# Fitting a helical minibinder to a bacterial multi-ubiquitin domain

An isoleucine lies exposed on a strand of our target, offering a greasy foothold among polar side chains. The target is a bacterial multi-ubiquitin domain-containing protein, possibly just one domain of it, and our binder has 85 residues.

The target: MSTQNENAAGGGARGKPPSSKLVEIEVNGNPVEMAKEEASGLEVKQAAIAQGVNIQANFVLQQELPNGSSKIIGDDDPVHLHKHLRFTAIAPDDNS

The starting binder: RAEIEAEIERAAREFPAREARLFRRAFRYSVNSRLLRNLLFNFREYRRYRRAAGSASSRRQARRYRRFLLYYLRQLLRAFRRARA

Folding the sequences together gives this model.
Amino acid sequence: MSTQNENAAGGGARGKPPSSKLVEIEVNGNPVEMAKEEASGLEVKQAAIAQGVNIQANFVLQQELPNGSSKIIGDDDPVHLHKHLRFTAIAPDDNS
Amino acid sequence: RAEIEAEIERAAREFPAREARLFRRAFRYSVNSRLLRNLLFNFREYRRYRRAAGSASSRRQARRYRRFLLYYLRQLLRAFRRARA
């Protein structure tokens, strides 16, 4: 949450937990905890796999945007993570 | 609203009759849902790339968006089944 993290800069460094580094997102409707606020598309998928989401690292990742559109996220594309982000990962087109 | 219905009918023609019927039912119950908006976005992108299919890249993108639109269609149908209890 934006307000608490700003206040933590003043004095929360010694074990104030709320950690600006823990972010809960969704992948295919499943909650996924991320240990950082910046991650690649591949890192999002890897975290989801480690937390039991039934996807594979080669799935195509799509980020849901607030305006009702979506953006395909490449494995090396950086993503700014915040609470309530929604991602969808589906099997790739297997044409080779 | 009427534009959304027209888009749904165009998309339904690309499915077998059984899925097309379920797709129309899901629309009737989910007009403003997040899932319907995601479905329609991916259908529009699929159509855009399909019409521009002069290159392998465009055809690949059309197939990707087709997979996403089918994913959201399945999610809508699951939500519809749960709601009919």
């Amino acid at each position: 949450m934006s307000t608490q993290n700003e206040n933590a800069a003043g004095g929360g460094a010694r074990g104030k937990p709320p950690s600006s580094k823990l972010v809960e997102i969704e992948v295919n409707g499943n909650p996924v905890e991320m240990a950082k606020e910046e991650a690649s598309g591949l890192e999002v998928k890897q975290a989801a796999i480690a937390q039991g989401v039934n996807i594979q690292a080669n799935f195509v990742l799509q980020q849901e945007l607030p305006n009702g559109s979506s953006k395909i996220i490449g494995d090396d594309d950086p993503v700014h993570l915040h609470k309530h982000l929604r991602f969808t990962a589906i099997a790739p087109d297997d044409n080779s | 609203r009427a534009e959304i219905e027209a888009e749904i009918e165009r998309a339904a023609r690309e499915f077998p009759a059984r899925e097309a019927r379920l797709f129309r039912r899901a629309f009737r119950y989910s007009v403003n849902s997040r899932l319907l908006r995601n479905l329609l976005f991916n259908f529009r992108e699929y159509r855009r790339y399909r019409r521009a299919a002069g290159s392998a890249s465009s055809r690949r993108q059309a197939r990707r968006y087709r997979r996403f639109l089918l994913y959201y269609l399945r999610q809508l149908l699951r939500a519809f089944r749960r709601a009919r209890a």

All the structures are computed, and the effect of each sequence change is inferred from a predicted interface rather than measured.

That isoleucine is the target's Ile90, and with Val60, Gln62 and Thr88 it forms a patch under the binder's fourth helix. The third helix faces the target's Glu64, Arg86, Ser69 and Ser70. Every replacement is in the binder, and each design is built on, and compared with, the best design so far.

## Where the third and fourth helices meet the strands

We begin with Arg34 to Glu, Phe41 to Glu and Tyr72 to Arg, and predicted affinity is much lower. Originally, Arg34 forms a salt bridge with the target's Glu64, Phe41 rests on its Ser69 and Ser70, and Tyr72 hydrogen-bonds to its Thr88. The variant has no reliable placement, so we cannot read new contacts, though an acid facing Glu64 is plausibly repelled.

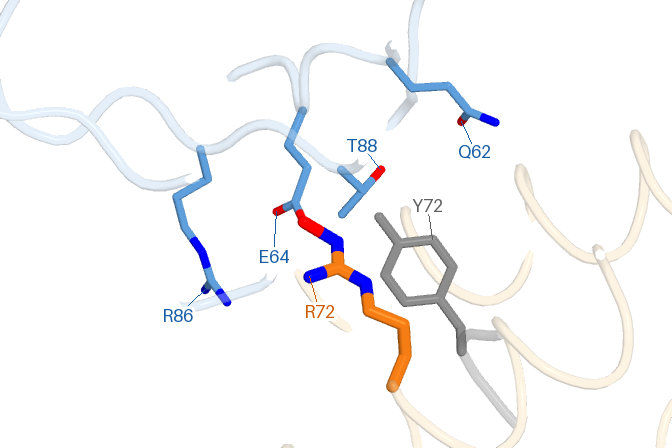
Tyr72 to Arg, with the old side chain gray, the new one orange, and the target's Gln62, Glu64, Arg86 and Thr88 blue. These views use one predicted model apiece and draw its polar contacts as dashes; the discussion ignores those that don't recur across predictions.

Next, Asn42 to Val, Tyr65 to Asp and Tyr72 to Asn come out far behind in the prediction. The docking is again uncertain. Valine cannot reproduce Asn42's hydrogen bond to the target's Gln62, aspartate is a poor substitute for the ring against its Ile72, and asparagine may fall short of Thr88.

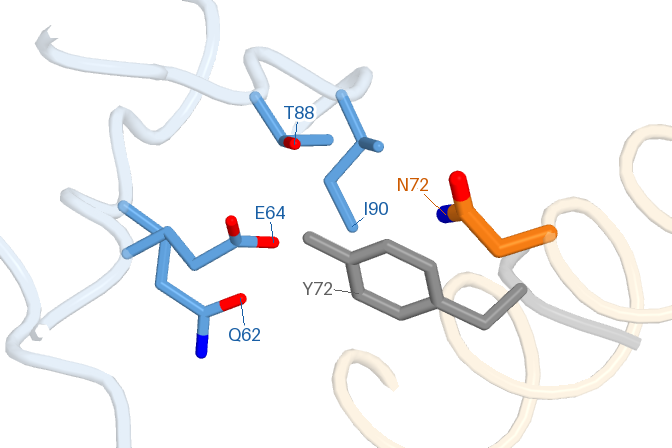
Tyr72 to Asn, overlaid on the earlier pose, with the target's Gln62, Glu64, Thr88 and Ile90.

Arg34 to Leu, Phe41 to Leu and Arg63 to Trp are strongly disfavored by the calculation. Both arginines have acidic partners on the target, Glu64 and Asp93 respectively, and hydrophobic side chains cannot form those salt bridges. That may be why no convincing complex emerges.

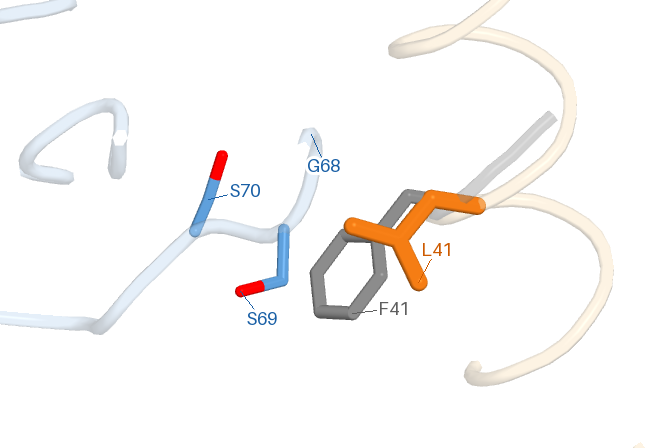
Phe41 to Leu, overlaid on the earlier pose, beside the target's Gly68, Ser69 and Ser70.

With Phe41 to His, Ser58 to Pro and Arg67 to Ala, the modelled interface deteriorates. We alter the ring over the target's serines and remove the side chain lying on its Pro92 and Asp93. Ser58 has no steady contact, but proline could disturb the fourth helix. The resulting pose is too uncertain to tell us more.

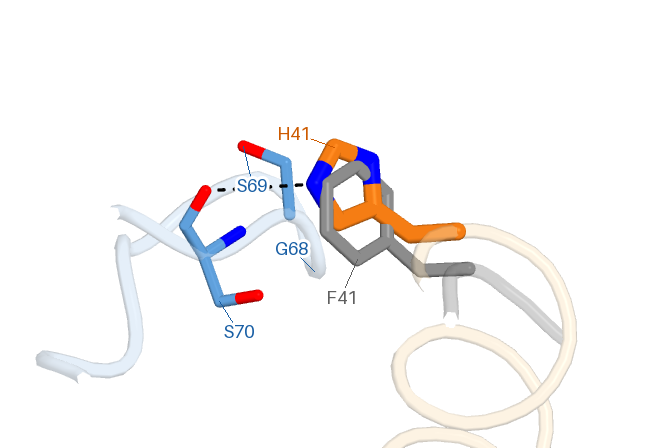
Phe41 to His near the target's Gly68, Ser69 and Ser70.

## The patch around Ile90 and its edges

Arg67 to Tyr and Phe68 to Ile are expected to hurt badly. Phe68 spans the target's Val60, Gln62, Thr88 and Ile90. Isoleucine is also hydrophobic, but probably covers less than a flat ring, and we get no dependable binding position.

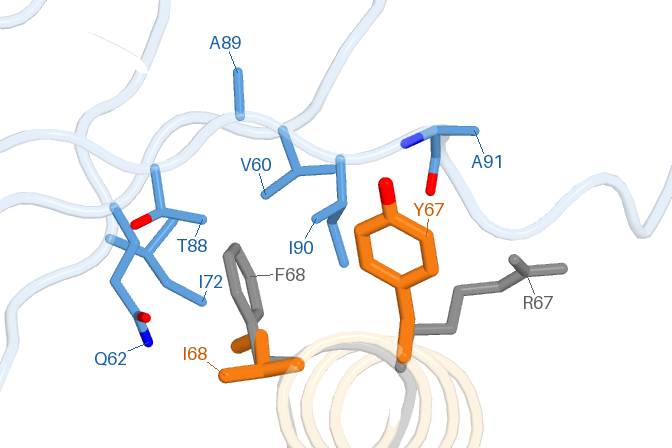
Arg67 to Tyr and Phe68 to Ile, overlaid on the earlier pose, with target residues including Val60, Gln62, Thr88 and Ile90.

For Phe68 to Val with Tyr72 to Ile, predicted affinity is far lower, and the binder's placement is unresolved. Both rings give way to shorter, branched side chains that suit a helix less well, and the hydroxyl that bonds to the target's Thr88 disappears.

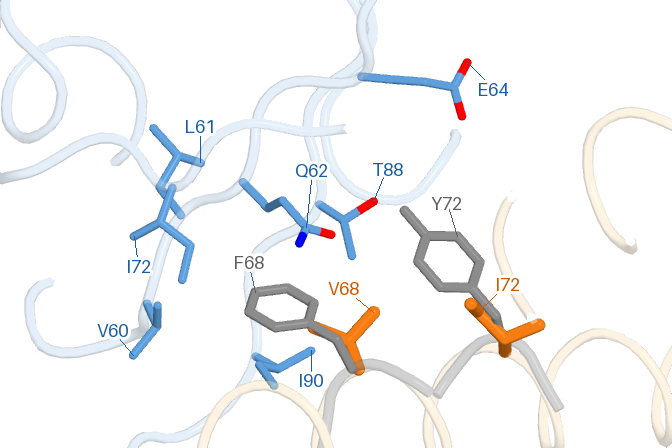
Phe68 to Val and Tyr72 to Ile, overlaid on the earlier pose, with target residues including Val60, Gln62, Thr88 and Ile90.

Take Tyr65 to Ser and Phe68 to Tyr: this design falls far behind in the prediction, with no trustworthy pose. Position 68 stays aromatic, but its added hydroxyl may be hard to accommodate. Equally, the cost could come from losing Tyr65's cover of the target's Ile72.

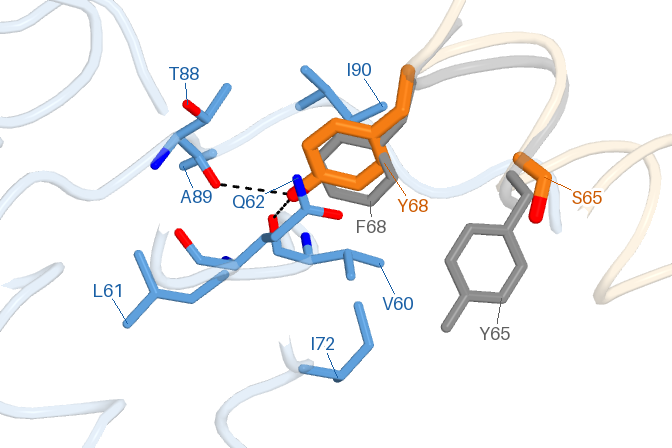
Phe68 to Tyr and Tyr65 to Ser, with target residues including Val60, Gln62, Ile72 and Ile90.

The calculation heavily disfavors Arg34 to Ala with Arg67 to Gln. These remove positive charges near the target's Glu64 and Asp93, and the binder finds no definite position. Of the two arginines, only Arg34 starts with a salt bridge, making it the likelier suspect. The starting design is still the best design so far.

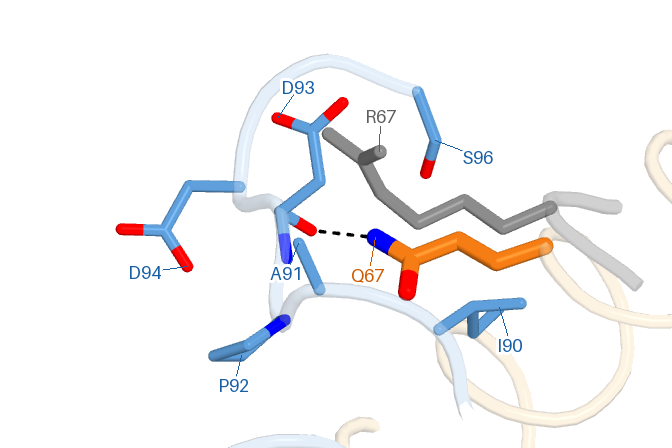
Arg67 to Gln beside the target's Ile90, Ala91, Pro92, Asp93, Asp94 and Ser96.

## Around Glu64 and the serines

Now Asn38 to Leu and Arg64 to Ile, and the modelled interface improves. Leu38 gives up the hydrogen bond to the target's Glu64 but still packs against it; remember that glutamate has a hydrocarbon stem. Where the binder's Arg64 lay on Val60, isoleucine only grazes the target's Val60, Ile72, Ile90 and Pro92.

Elsewhere, Asn42 gains a hydrogen bond to the target's Ser70, Tyr72 gains one to Gln62, and Arg67 shifts its packing from Pro92 and Asp93 to Ala91. The benefit may come from this resettling, and we carry both replacements forward.

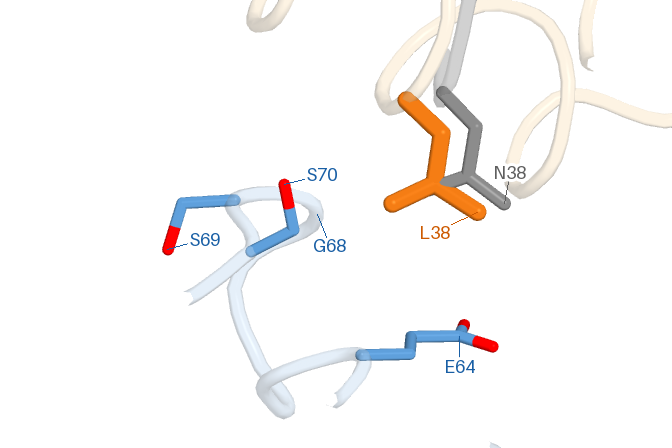
Asn38 to Leu with the target's Glu64, Gly68, Ser69 and Ser70.

Ile8 to Val, Phe41 to Gln and Arg67 to Gly together come out ahead in the prediction. Position 8 stays clear of the target, and Gln41 keeps contact with its Ser69 but not Ser70. Arg67, by now hydrogen-bonded to the target's Ala91 backbone and paired with Asp94, becomes a glycine that just brushes Ile90. These losses do not explain the gain, but they show that Arg67 is dispensable here. We keep all three.

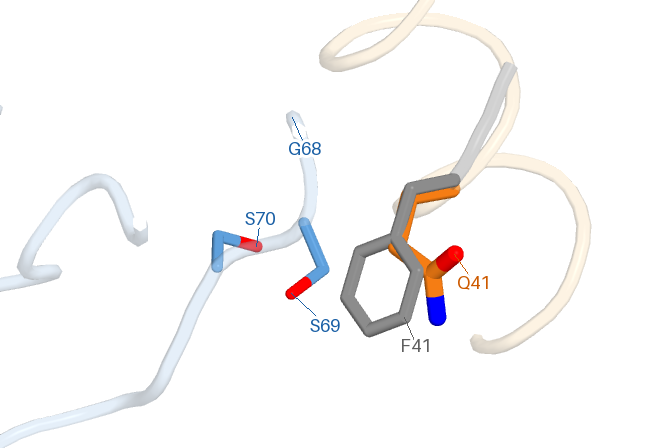
Phe41 to Gln next to the target's Gly68, Ser69 and Ser70.

With Arg34 to Trp, Leu38 to Met and Arg63 to Ser, predicted affinity drops sharply. Trp34 merely skims the target's Glu64, Arg86 and Thr88, and the salt bridge is gone. Met38 still packs on Glu64, while position 63 touches Asp93 only lightly before and after. The binder's Ile64 settles against the target's Ile72, but Asn42 loses its bond to Ser70. The missing charge pair is a plausible cause.

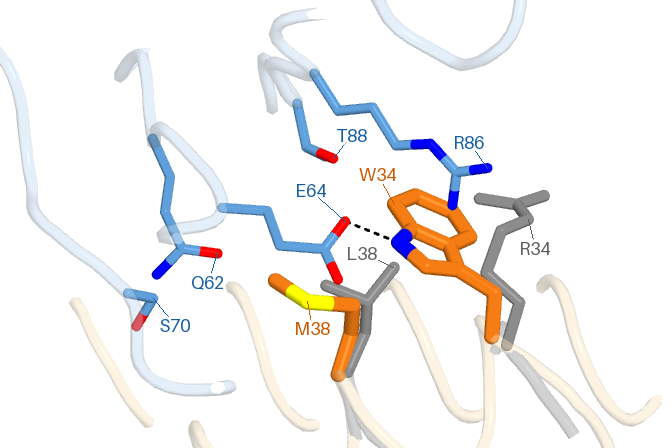
Arg34 to Trp and Leu38 to Met, with the old binder overlaid on the new pose, among the target's Gln62, Glu64, Ser70, Arg86 and Thr88.

## The aromatic face of the fourth helix

Leu38 to Ala and Phe68 to Glu are expected to hurt severely, and the model cannot place this binder with confidence. Alanine offers less to the target's Glu64. Glutamate would put a charge against Val60, Ile72 and Ile90, where burying it is probably costly.

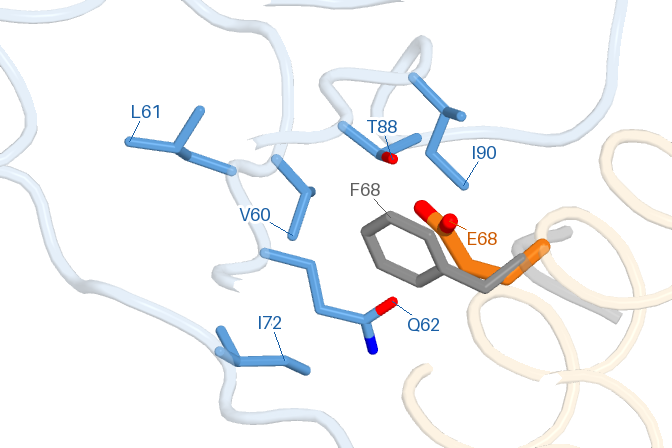
Phe68 to Glu, overlaid on the earlier pose, with target residues including Val60, Gln62, Ile72 and Ile90.

The modelled interface deteriorates greatly with Ala53 to Gly, Tyr71 to Arg and Tyr72 to His. Ala53 sits in a loop without steady target contact. Tyr71, however, covers the target's Thr88 and Ile90, and Tyr72 bonds to Gln62 and Thr88. No reliable pose remains, perhaps because arginine suits that surface poorly and histidine lacks tyrosine's reach.

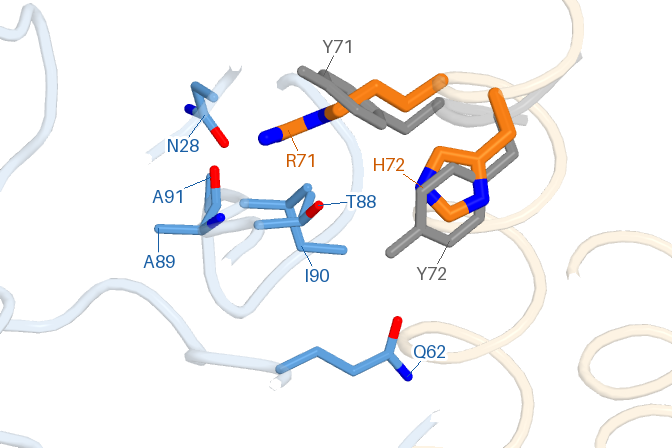
Tyr71 to Arg and Tyr72 to His, overlaid on the earlier pose, with target residues including Asn28, Gln62, Thr88 and Ile90.

## The serine edge and the binder's framework

Arg1 to Ser, Leu39 to Val and Gln41 to Phe are favored by the calculation. Positions 1 and 39 make no lasting target contact, while the restored ring covers the target's Ser70 as well as Ser69. That broader packing may help, although both glutamine and phenylalanine have arrived in favored designs, never alone. All three replacements stay.

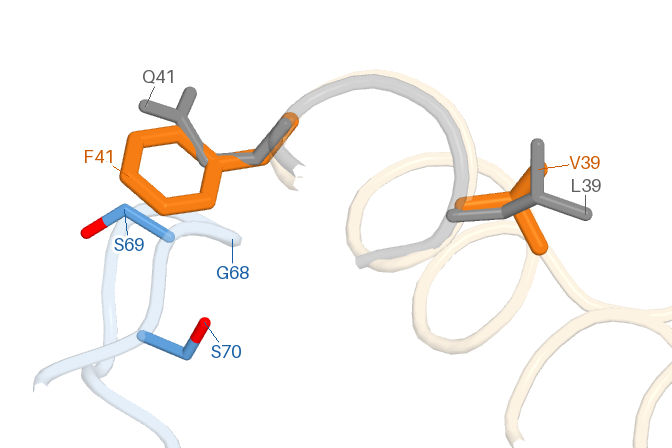
Gln41 to Phe and Leu39 to Val, with the target's Gly68, Ser69 and Ser70.

Ser30 to Gly, Arg48 to Ala and Leu69 to Thr leave predicted affinity about the same. They lie in a loop, the third helix and the fourth helix respectively, and none engages the target before or after. We do not keep them.

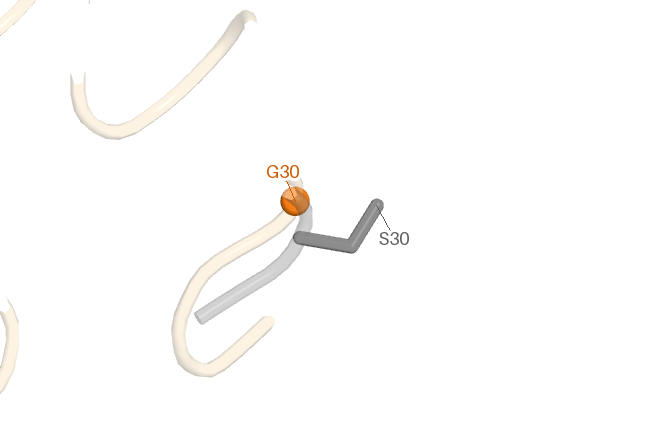
Ser30 to Gly, with no target residue near enough to draw.

With Arg18 to Gly and Arg50 to Ala, the design comes out behind in the prediction. Neither position holds a target contact, so contacts offer no explanation. Glycine might loosen the second helix, or the lost positive charge might matter.

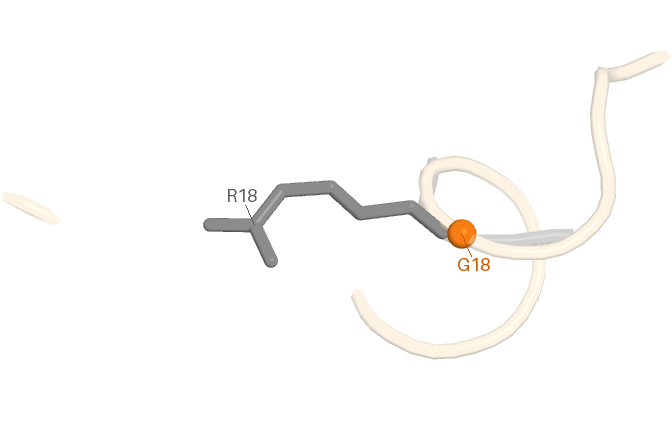
Arg18 to Gly, with no target residue close enough to show.

## What the target wants

The best design overall carries Ser1, Val8, Leu38, Val39, Ile64 and Gly67, with Phe41 restored. It comes out far ahead of the start, with a confidently predicted interface.

Its sequence: SAEIEAEVERAAREFPAREARLFRRAFRYSVNSRLLRLVLFNFREYRRYRRAAGSASSRRQARIYRGFLLYYLRQLLRAFRRARA

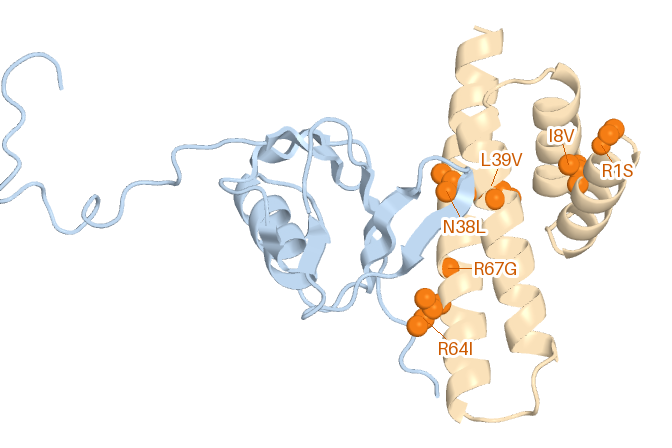
The final complex, target pale blue and binder pale orange, with side chains that differ from the start as orange spheres.

Since replacements always come in groups, our conclusions about single positions are inferences. The predictions favor an aromatic fourth helix: Phe68 across the target's Val60, Gln62, Thr88 and Ile90, Tyr71 on Thr88 and Ile90, and Tyr65 on Ile72. Tyr72 supplies both a ring and hydrogen bonds to Gln62 and Thr88.

On the third helix, they favor Arg34 paired with the target's Glu64, Leu38 packed against that glutamate, Phe41 over the serines, and Asn42 bonding to Gln62 and Ser70. At the edge, Arg63 meets the target's Asp93 and Ser96, while the binder's positions 64 and 67 can do without arginine.

They argue against shrinking or charging the fourth helix's aromatic residues, even adding a hydroxyl at position 68 is suspect, and every design that gives up Arg34 falls far behind in the prediction.